Side-chain replacements in a nanobody against a bacterial phosphohydrolase

Target, a bacterial phosphohydrolase or possibly one domain of it: MGDSLTGLIVATTLVLPSKKLIDVDSPMVLRRFGERSFAKGTRRENIQMCQEKIGLSLEEFVRISLESMQKISNDLGL

Starting binder, a 113-residue nanobody (VHH): DVQLQASGGGSVQAGGSLRLSCVASQNIRSFLLMGWYRQVPGSQRERVALIHEDLTSYAGSVEGRFTISRDNAKNSIYLQMNNLKPEDSAVYYCRAIGSGFYWGQGTQVTVSS

Modelled complex:
Amino acid sequence: MGDSLTGLIVATTLVLPSKKLIDVDSPMVLRRFGERSFAKGTRRENIQMCQEKIGLSLEEFVRISLESMQKISNDLGL
Amino acid sequence: DVQLQASGGGSVQAGGSLRLSCVASQNIRSFLLMGWYRQVPGSQRERVALIHEDLTSYAGSVEGRFTISRDNAKNSIYLQMNNLKPEDSAVYYCRAIGSGFYWGQGTQVTVSS
Repeated sequence: MGDSLTGLIVATTLVLPSKKLIDVDSPMVLRRFGERSFAKGTRRENIQMCQEKIGLSLEEFVRISLESMQKISNDLGL
Repeated sequence: DVQLQASGGGSVQAGGSLRLSCVASQNIRSFLLMGWYRQVPGSQRERVALIHEDLTSYAGSVEGRFTISRDNAKNSIYLQMNNLKPEDSAVYYCRAIGSGFYWGQGTQVTVSS
């Protein structure tokens, strides 16, 4: 259910000059979410379905997910 | 049960090229990340290249010389290694991240002066 957002966060990381997950923030991810041409393999409707089921705003869902991924950035290799 | 089979290693003189292949036992579109790592005896495995969809990342020491790519139809990723240097000598491992963390068996690359 959250796999689509993790994919968007990875794509957002890899377009940065640094390509480091620690350098990604929530506004970057939210901007990329709104860009329909970015990461076309990411199913944005799946992100919205998960967000609606959790009962969080999109901003809160992105923030929590990004923080969780940043905690394991070394395991991800990002 | 994910299986990753790496191949294409060998011995080459400095300045030469090699192409590594890694075939997965399942659909590689299901992975979050795939990549190549390498290990010199006595050291930890180091990241060489990562791929997600069409996006890539490289260690600074190989940027401009190595290219990671993928072929969804063949369930494979590749590492094209050009202008090889003796410091590139290592065992190269394919890696996939999805429902878990998976490693291939490794393939030896040896670059001589």

In the starting complex, the binder's CDR1 and CDR2 lay against a target helix carrying T6, G7, V10, A11, L14 and V15, and CDR2 also reached the target's loop residue K19. CDR3, framework R47 and CDR1 L33 met the end of the target chain, D75 to L78. Numbering is sequential along each chain and follows no antibody scheme.

All structures here were computed, and every effect on binding is a prediction drawn from them. Each mutant was made from the best design so far, called the parent, and compared with it.

1. With L to H at position 32, T to W at position 56 and I to L at position 97, predicted binding came out stronger than for the starting design. In CDR1, L32 had rested on target T6 and V10, whereas H32 lay against D3 and T6 and hydrogen-bonded to the D3 backbone, which a leucine side chain cannot do. W56 kept the main-chain bond to target K19, and L97 kept the contact with target L76. Binder E53 also engaged target A39 and G41, while binder L33 left V10. The gain could not be assigned to any one replacement, and all three were carried forward.

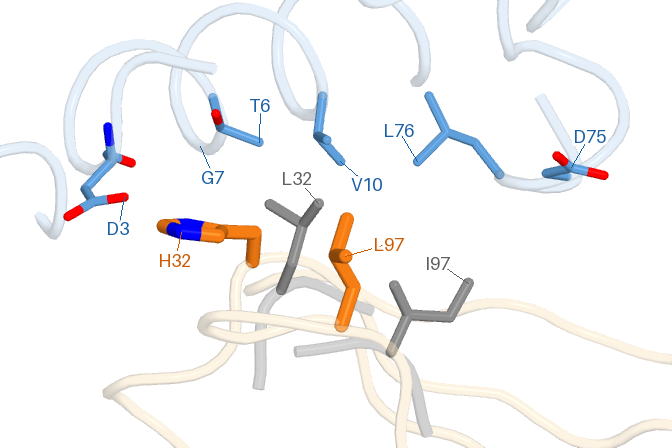
L to H at position 32 and I to L at position 97, with old side chains in gray, new ones in orange and target D3, T6, V10 and L76 in blue. Dashes in these pictures mark polar contacts in a single prediction; the discussion ignores those that don't recur across predictions.

2. Following S to N at position 57, the modeled complex showed impaired binding. In CDR2, S57 had only grazed target L14 and K19, and the longer asparagine settled against both. Binder L50 moved onto target G77 and L78, but binder L97 lost target L76. The new amide made no hydrogen bond to the target, so burying it may have cost more than the closer fit returned. The parent was kept.

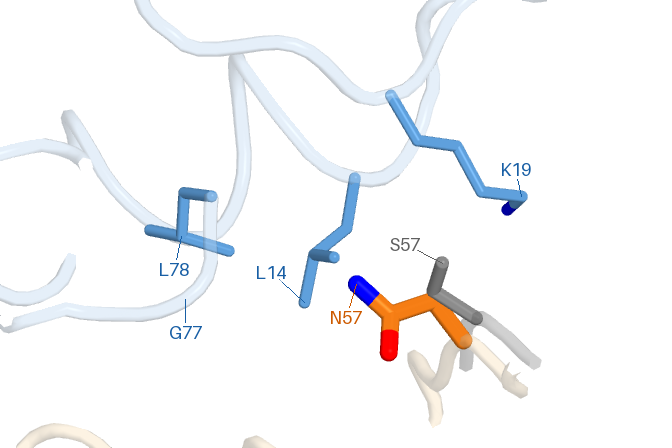
S to N at position 57, with target L14, K19, G77 and L78.

3. The complex bearing L to A at position 50 was likely far looser than the parent's. L50, in CDR2, had made only glancing contact with target G77 and L78, yet the alanine mutant had no reliable binding arrangement. So light a contact did not explain so large a loss, although the leucine may have supported neighboring binder side chains.

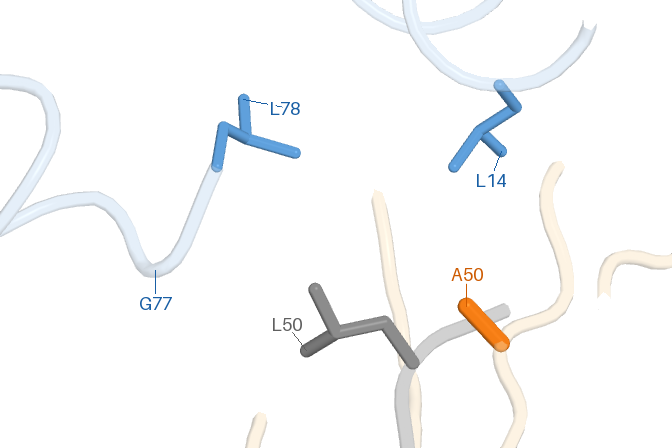
L to A at position 50, with target L14, G77 and L78.

4. With S to G at position 57 and R to K at position 95, predicted binding came out much weaker, and the binder could not be placed with confidence. R95, in CDR3, had hydrogen-bonded to the backbone of target D75. Lysine keeps the charge but is shorter and lacks the broad guanidinium group, while glycine may have made CDR2 more flexible. Either could have been responsible.

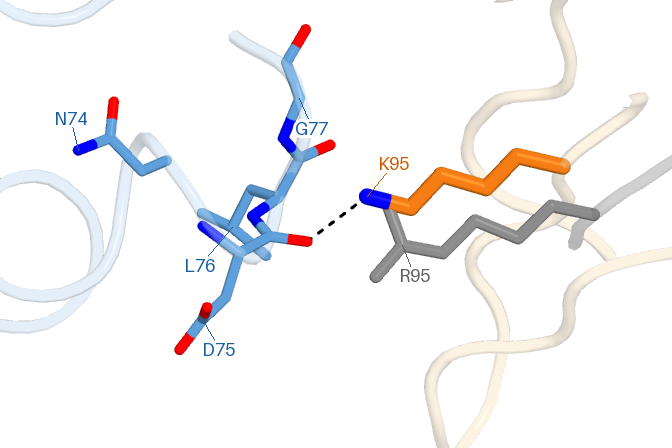
R to K at position 95, with target D75, L76 and G77.

5. Following S to L at position 57, R to I at position 95 and F to L at position 101, the model showed severely impaired binding and no dependable pose. In the parent, R95 bonded to target D75, and F101 lay against D75 and L76. Isoleucine cannot supply that bond and leucine has no flat ring, so CDR3 plausibly lost its hold. The added bulk at position 57, beside target L14 and K19, may also have contributed.

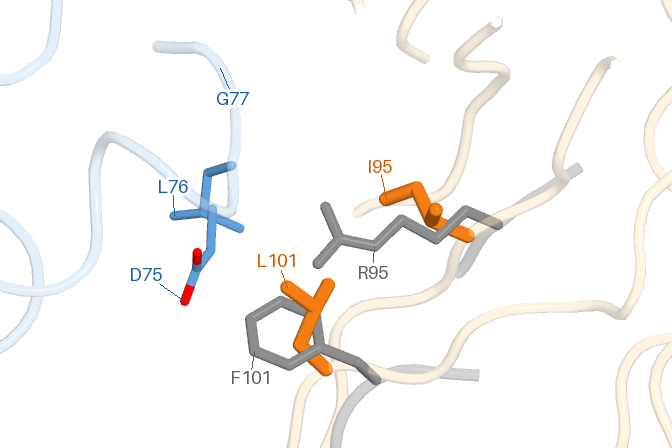
R to I at position 95 and F to L at position 101, with target D75, L76 and G77.

6. The complex bearing E to R at position 53, W to F at position 56 and F to L at position 101 was likely much looser, and its geometry was uncertain. Binder E53 had touched target A39 and bonded to the G41 backbone. Arginine reversed the charge near target K40 and cannot accept a hydrogen bond as glutamate does. The smaller side chains at positions 56 and 101 were possible causes too.

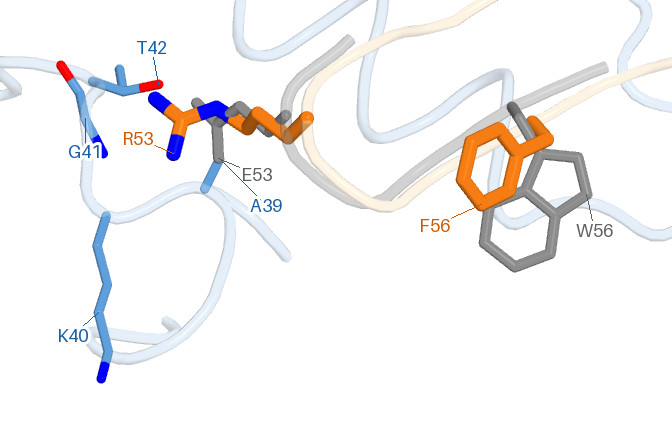
E to R at position 53 and W to F at position 56, with target A39, K40 and G41.

7. With W to F at position 56 and R to G at position 95, computed binding came out far weaker, with no settled placement. Binder W56 had bonded to target K19 through its main chain, which phenylalanine could in principle also do. Glycine removed the whole side chain that reached target D75, making it the likelier cause, though it was not tested alone.

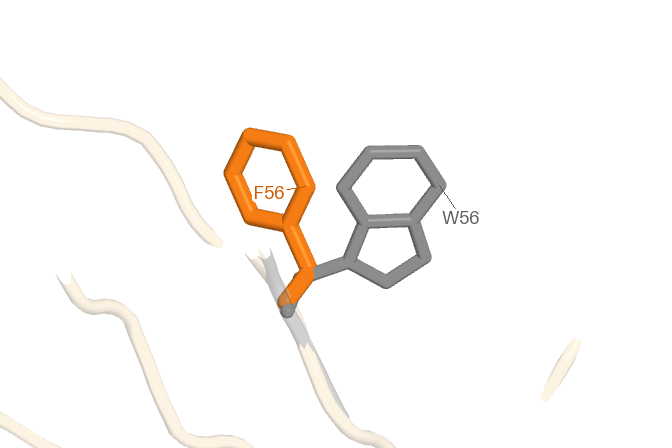
W to F at position 56, with no target residue close enough to be drawn.

8. Following L to I at position 50, E to N at position 53 and R to S at position 95, predicted binding was greatly impaired, and no trustworthy pose emerged. The shorter N53 and S95 may have fallen short of the backbone at target G41 and D75, respectively. Isoleucine also moved a branch close to the binder's main chain, opposite target G77 and L78. These effects could not be separated.

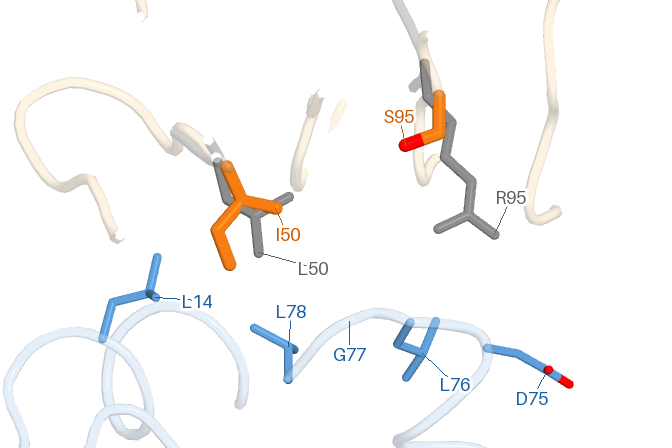
L to I at position 50 and R to S at position 95, with target D75, L76, G77 and L78.

9. The complex bearing L to S at position 55 was likely far looser than the parent's. In CDR2, L55 had covered A11 and L14 on the target helix, and with serine the binder had no well-defined placement. A small polar side chain would leave this nonpolar patch poorly covered, which suggested that L55 was a hydrophobic anchor.

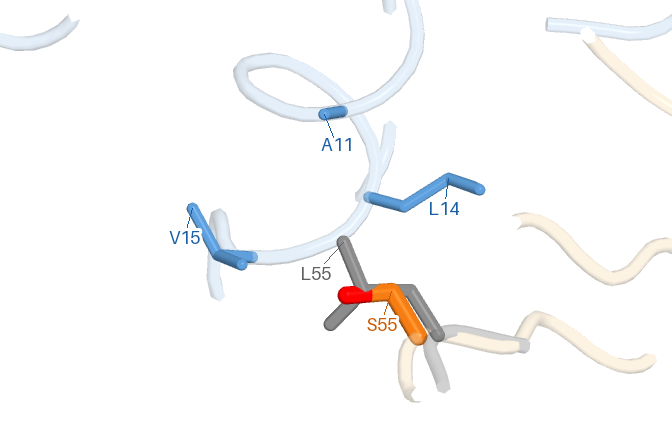
L to S at position 55, with target A11, L14 and V15.

10. With L to F at position 50, predicted binding came out much weaker, and the model offered no credible pose. Leucine had only brushed target G77 and L78, but that apparently did not mean there was room for a rigid ring. Since alanine had also fared badly, the position seemed sensitive to size in both directions.

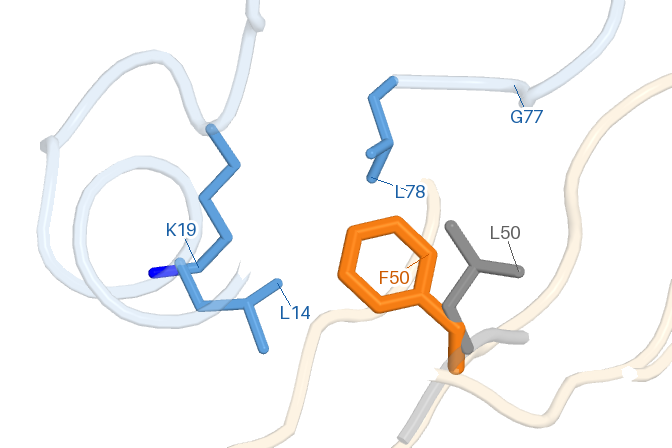
L to F at position 50, with target L14, K19, G77 and L78.

11. Following L to N at position 50, the modeled complex showed improved binding. Asparagine is close to leucine in size, and its amide turned a marginal contact into a hydrogen bond to the backbone of target G77. Binder R95 also gained a bond to the target L76 backbone, although binder H52 lost its bond to G7 and binder E53 eased off A39. The exposed main chain at the target's end appeared to suit a polar partner of this size. This mutant became the parent.

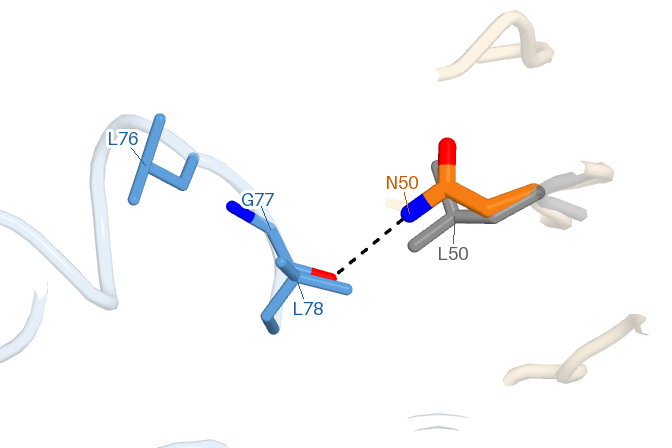
L to N at position 50, with target L76, G77 and L78.

12. The complex bearing H to L at position 32 and N to L at position 50 was likely far looser, with no reliable pose. These reversions removed the side chains that bonded to the backbone of target D3 and G77. Mutant 1, which had a defined pose, differed from this one only in having H32, suggesting that the histidine mattered in its own right.

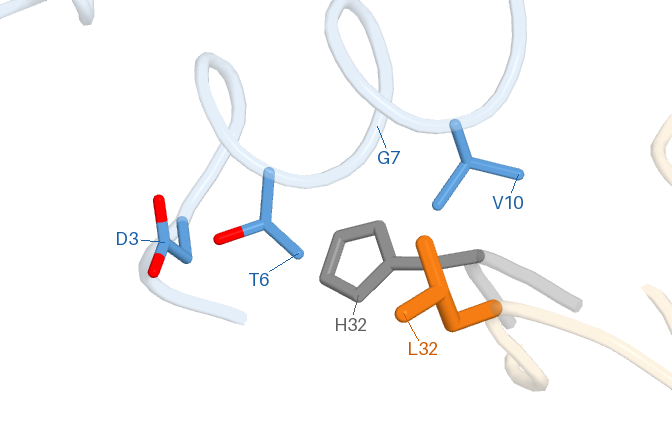
H to L at position 32, with target D3, T6, G7 and V10.

13. With H to N at position 52, L to V at position 55 and W to Y at position 56, computed binding came out far weaker, and the binder's placement was unresolved. H52 had rested on target V10 and A11, L55 on A11, L14 and V15, and W56 had made the main-chain bond to K19. All three side chains became smaller, probably thinning CDR2's coverage of the helix, but none could be singled out.

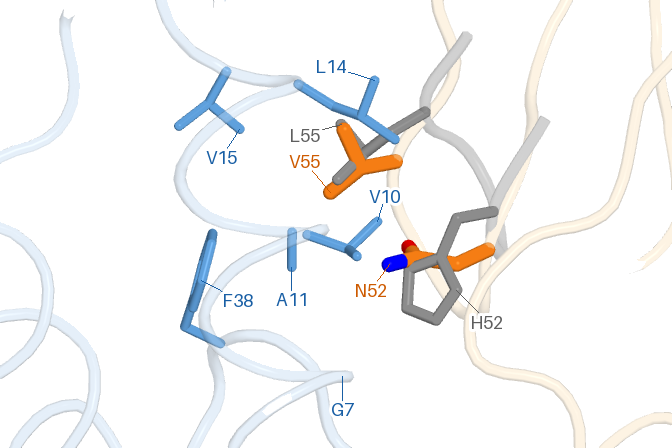
H to N at position 52 and L to V at position 55, with target V10, A11, L14 and V15.

14. Following R to E at position 29 and S to N at position 57, predicted binding improved. Position 29, in CDR1, had no lasting target contact with either side chain. S57 had touched target K19, whereas N57 lay against L14 and K19 and hydrogen-bonded to the G77 backbone. That bond had been absent in mutant 2, so N50 may have helped to position the new amide, although an indirect effect of the charge reversal could not be excluded. Both replacements were carried forward.

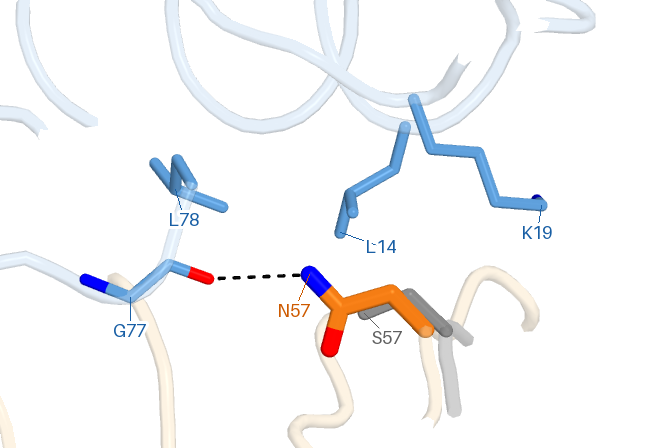
S to N at position 57, with target L14, K19, G77 and L78.

15. The complex bearing E to D at position 53 and L to F at position 55 was likely looser than the parent's. Aspartate, one carbon shorter, lost the bond to target G41 and only skimmed A39 and G41. F55 kept target A11 and L14 and reached V15 and F38 as well. The lost bond offered one explanation, but the ring could also have been at fault.

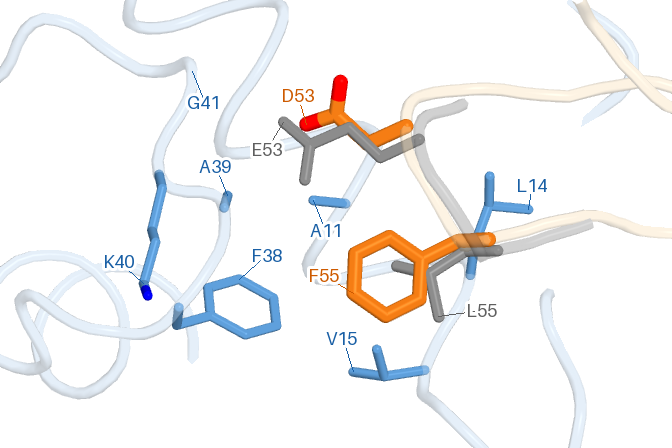
E to D at position 53 and L to F at position 55, with target A11, L14, V15, F38, A39 and G41.

16. With N to Y at position 57, predicted binding came out much weaker. Tyrosine kept contact with target K19 but lost L14 and the bond to G77. Binder N50 and R47 lost their hold on G77 too, while binder Y37 bonded to it and binder L33 touched target V10. The large ring seemed to have rearranged the contacts around the target's chain end, and the new ones did not compensate.

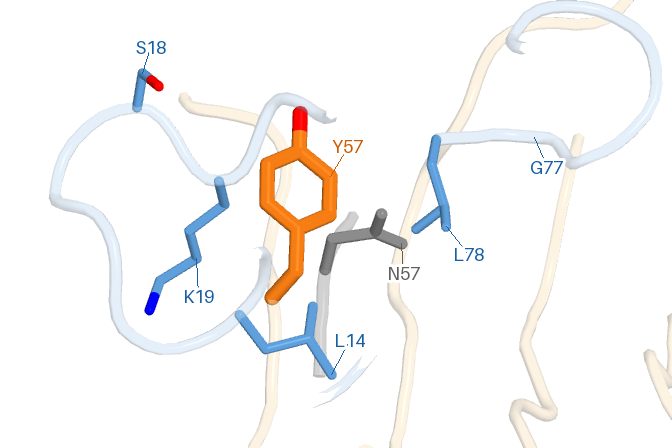
N to Y at position 57, with target L14, K19, G77 and L78.

17. Following L to F at position 55, the modeled complex showed impaired binding. The ring again added target V15 and F38 to the A11 and L14 covered by leucine, and binder H52 regained its contact and bond with target G7. The contacts therefore did not explain the loss, though the ring may have fitted with some strain. This replacement alone could have accounted for the decline in mutant 15.

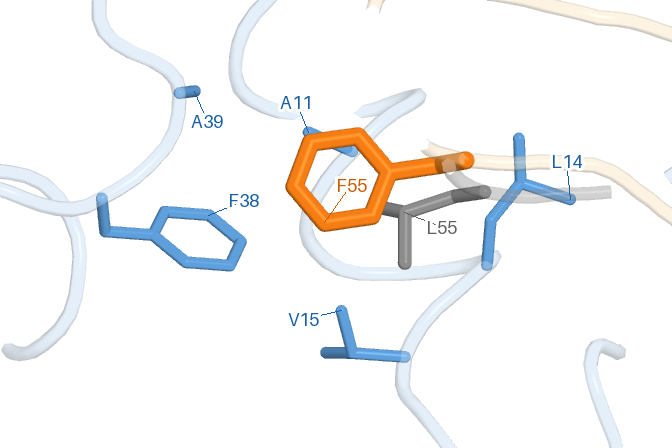
L to F at position 55, with target A11, L14, V15 and F38.

The best design overall was mutant 14, which carried E29, H32, N50, W56, N57 and L97. It had a confidently modeled interface and was predicted to bind far better than the starting design.

Final binder: DVQLQASGGGSVQAGGSLRLSCVASQNIESFHLMGWYRQVPGSQRERVANIHEDLWNYAGSVEGRFTISRDNAKNSIYLQMNNLKPEDSAVYYCRALGSGFYWGQGTQVTVSS

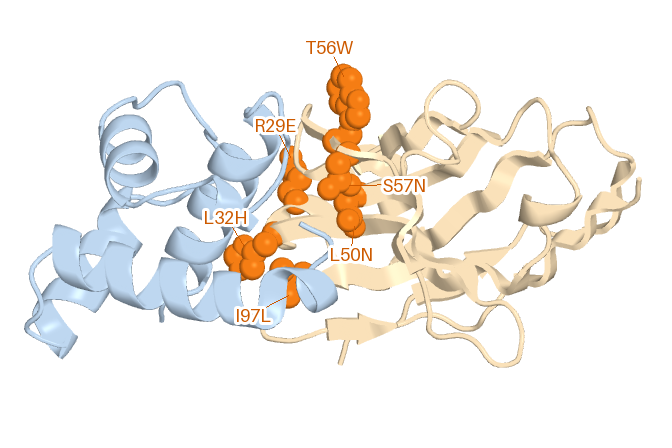
The whole final complex, with the target in pale blue, the binder in pale orange and the side chains that differ from the start as orange spheres.

For this target, the predictions favored hydrogen bonds to exposed backbone around a closely fitted nonpolar contact. At the target's chain end, they favored asparagine at binder position 50 and, alongside N50 and E29, at position 57, both bonding to G77. Binder R95 bonded to target D75 and L76, with L97 and F101 packed nearby. Every mutant lacking R95 or F101 fared much worse, though each also carried other replacements.

On the target helix, the predictions favored leucine at binder position 55 over A11 and L14, and histidine at position 32 against D3. The best design also kept H52 on target V10 and A11, a glutamate at position 53 long enough to reach target G41, and a main-chain bond from position 56 to target K19. The individual value of E29, W56 and L97 remained unsettled.

The predictions argued against alanine or phenylalanine at binder position 50, serine or phenylalanine at 55, and tyrosine at 57. At these positions, a side chain of suitable size and polarity appeared to matter more than touching additional target residues.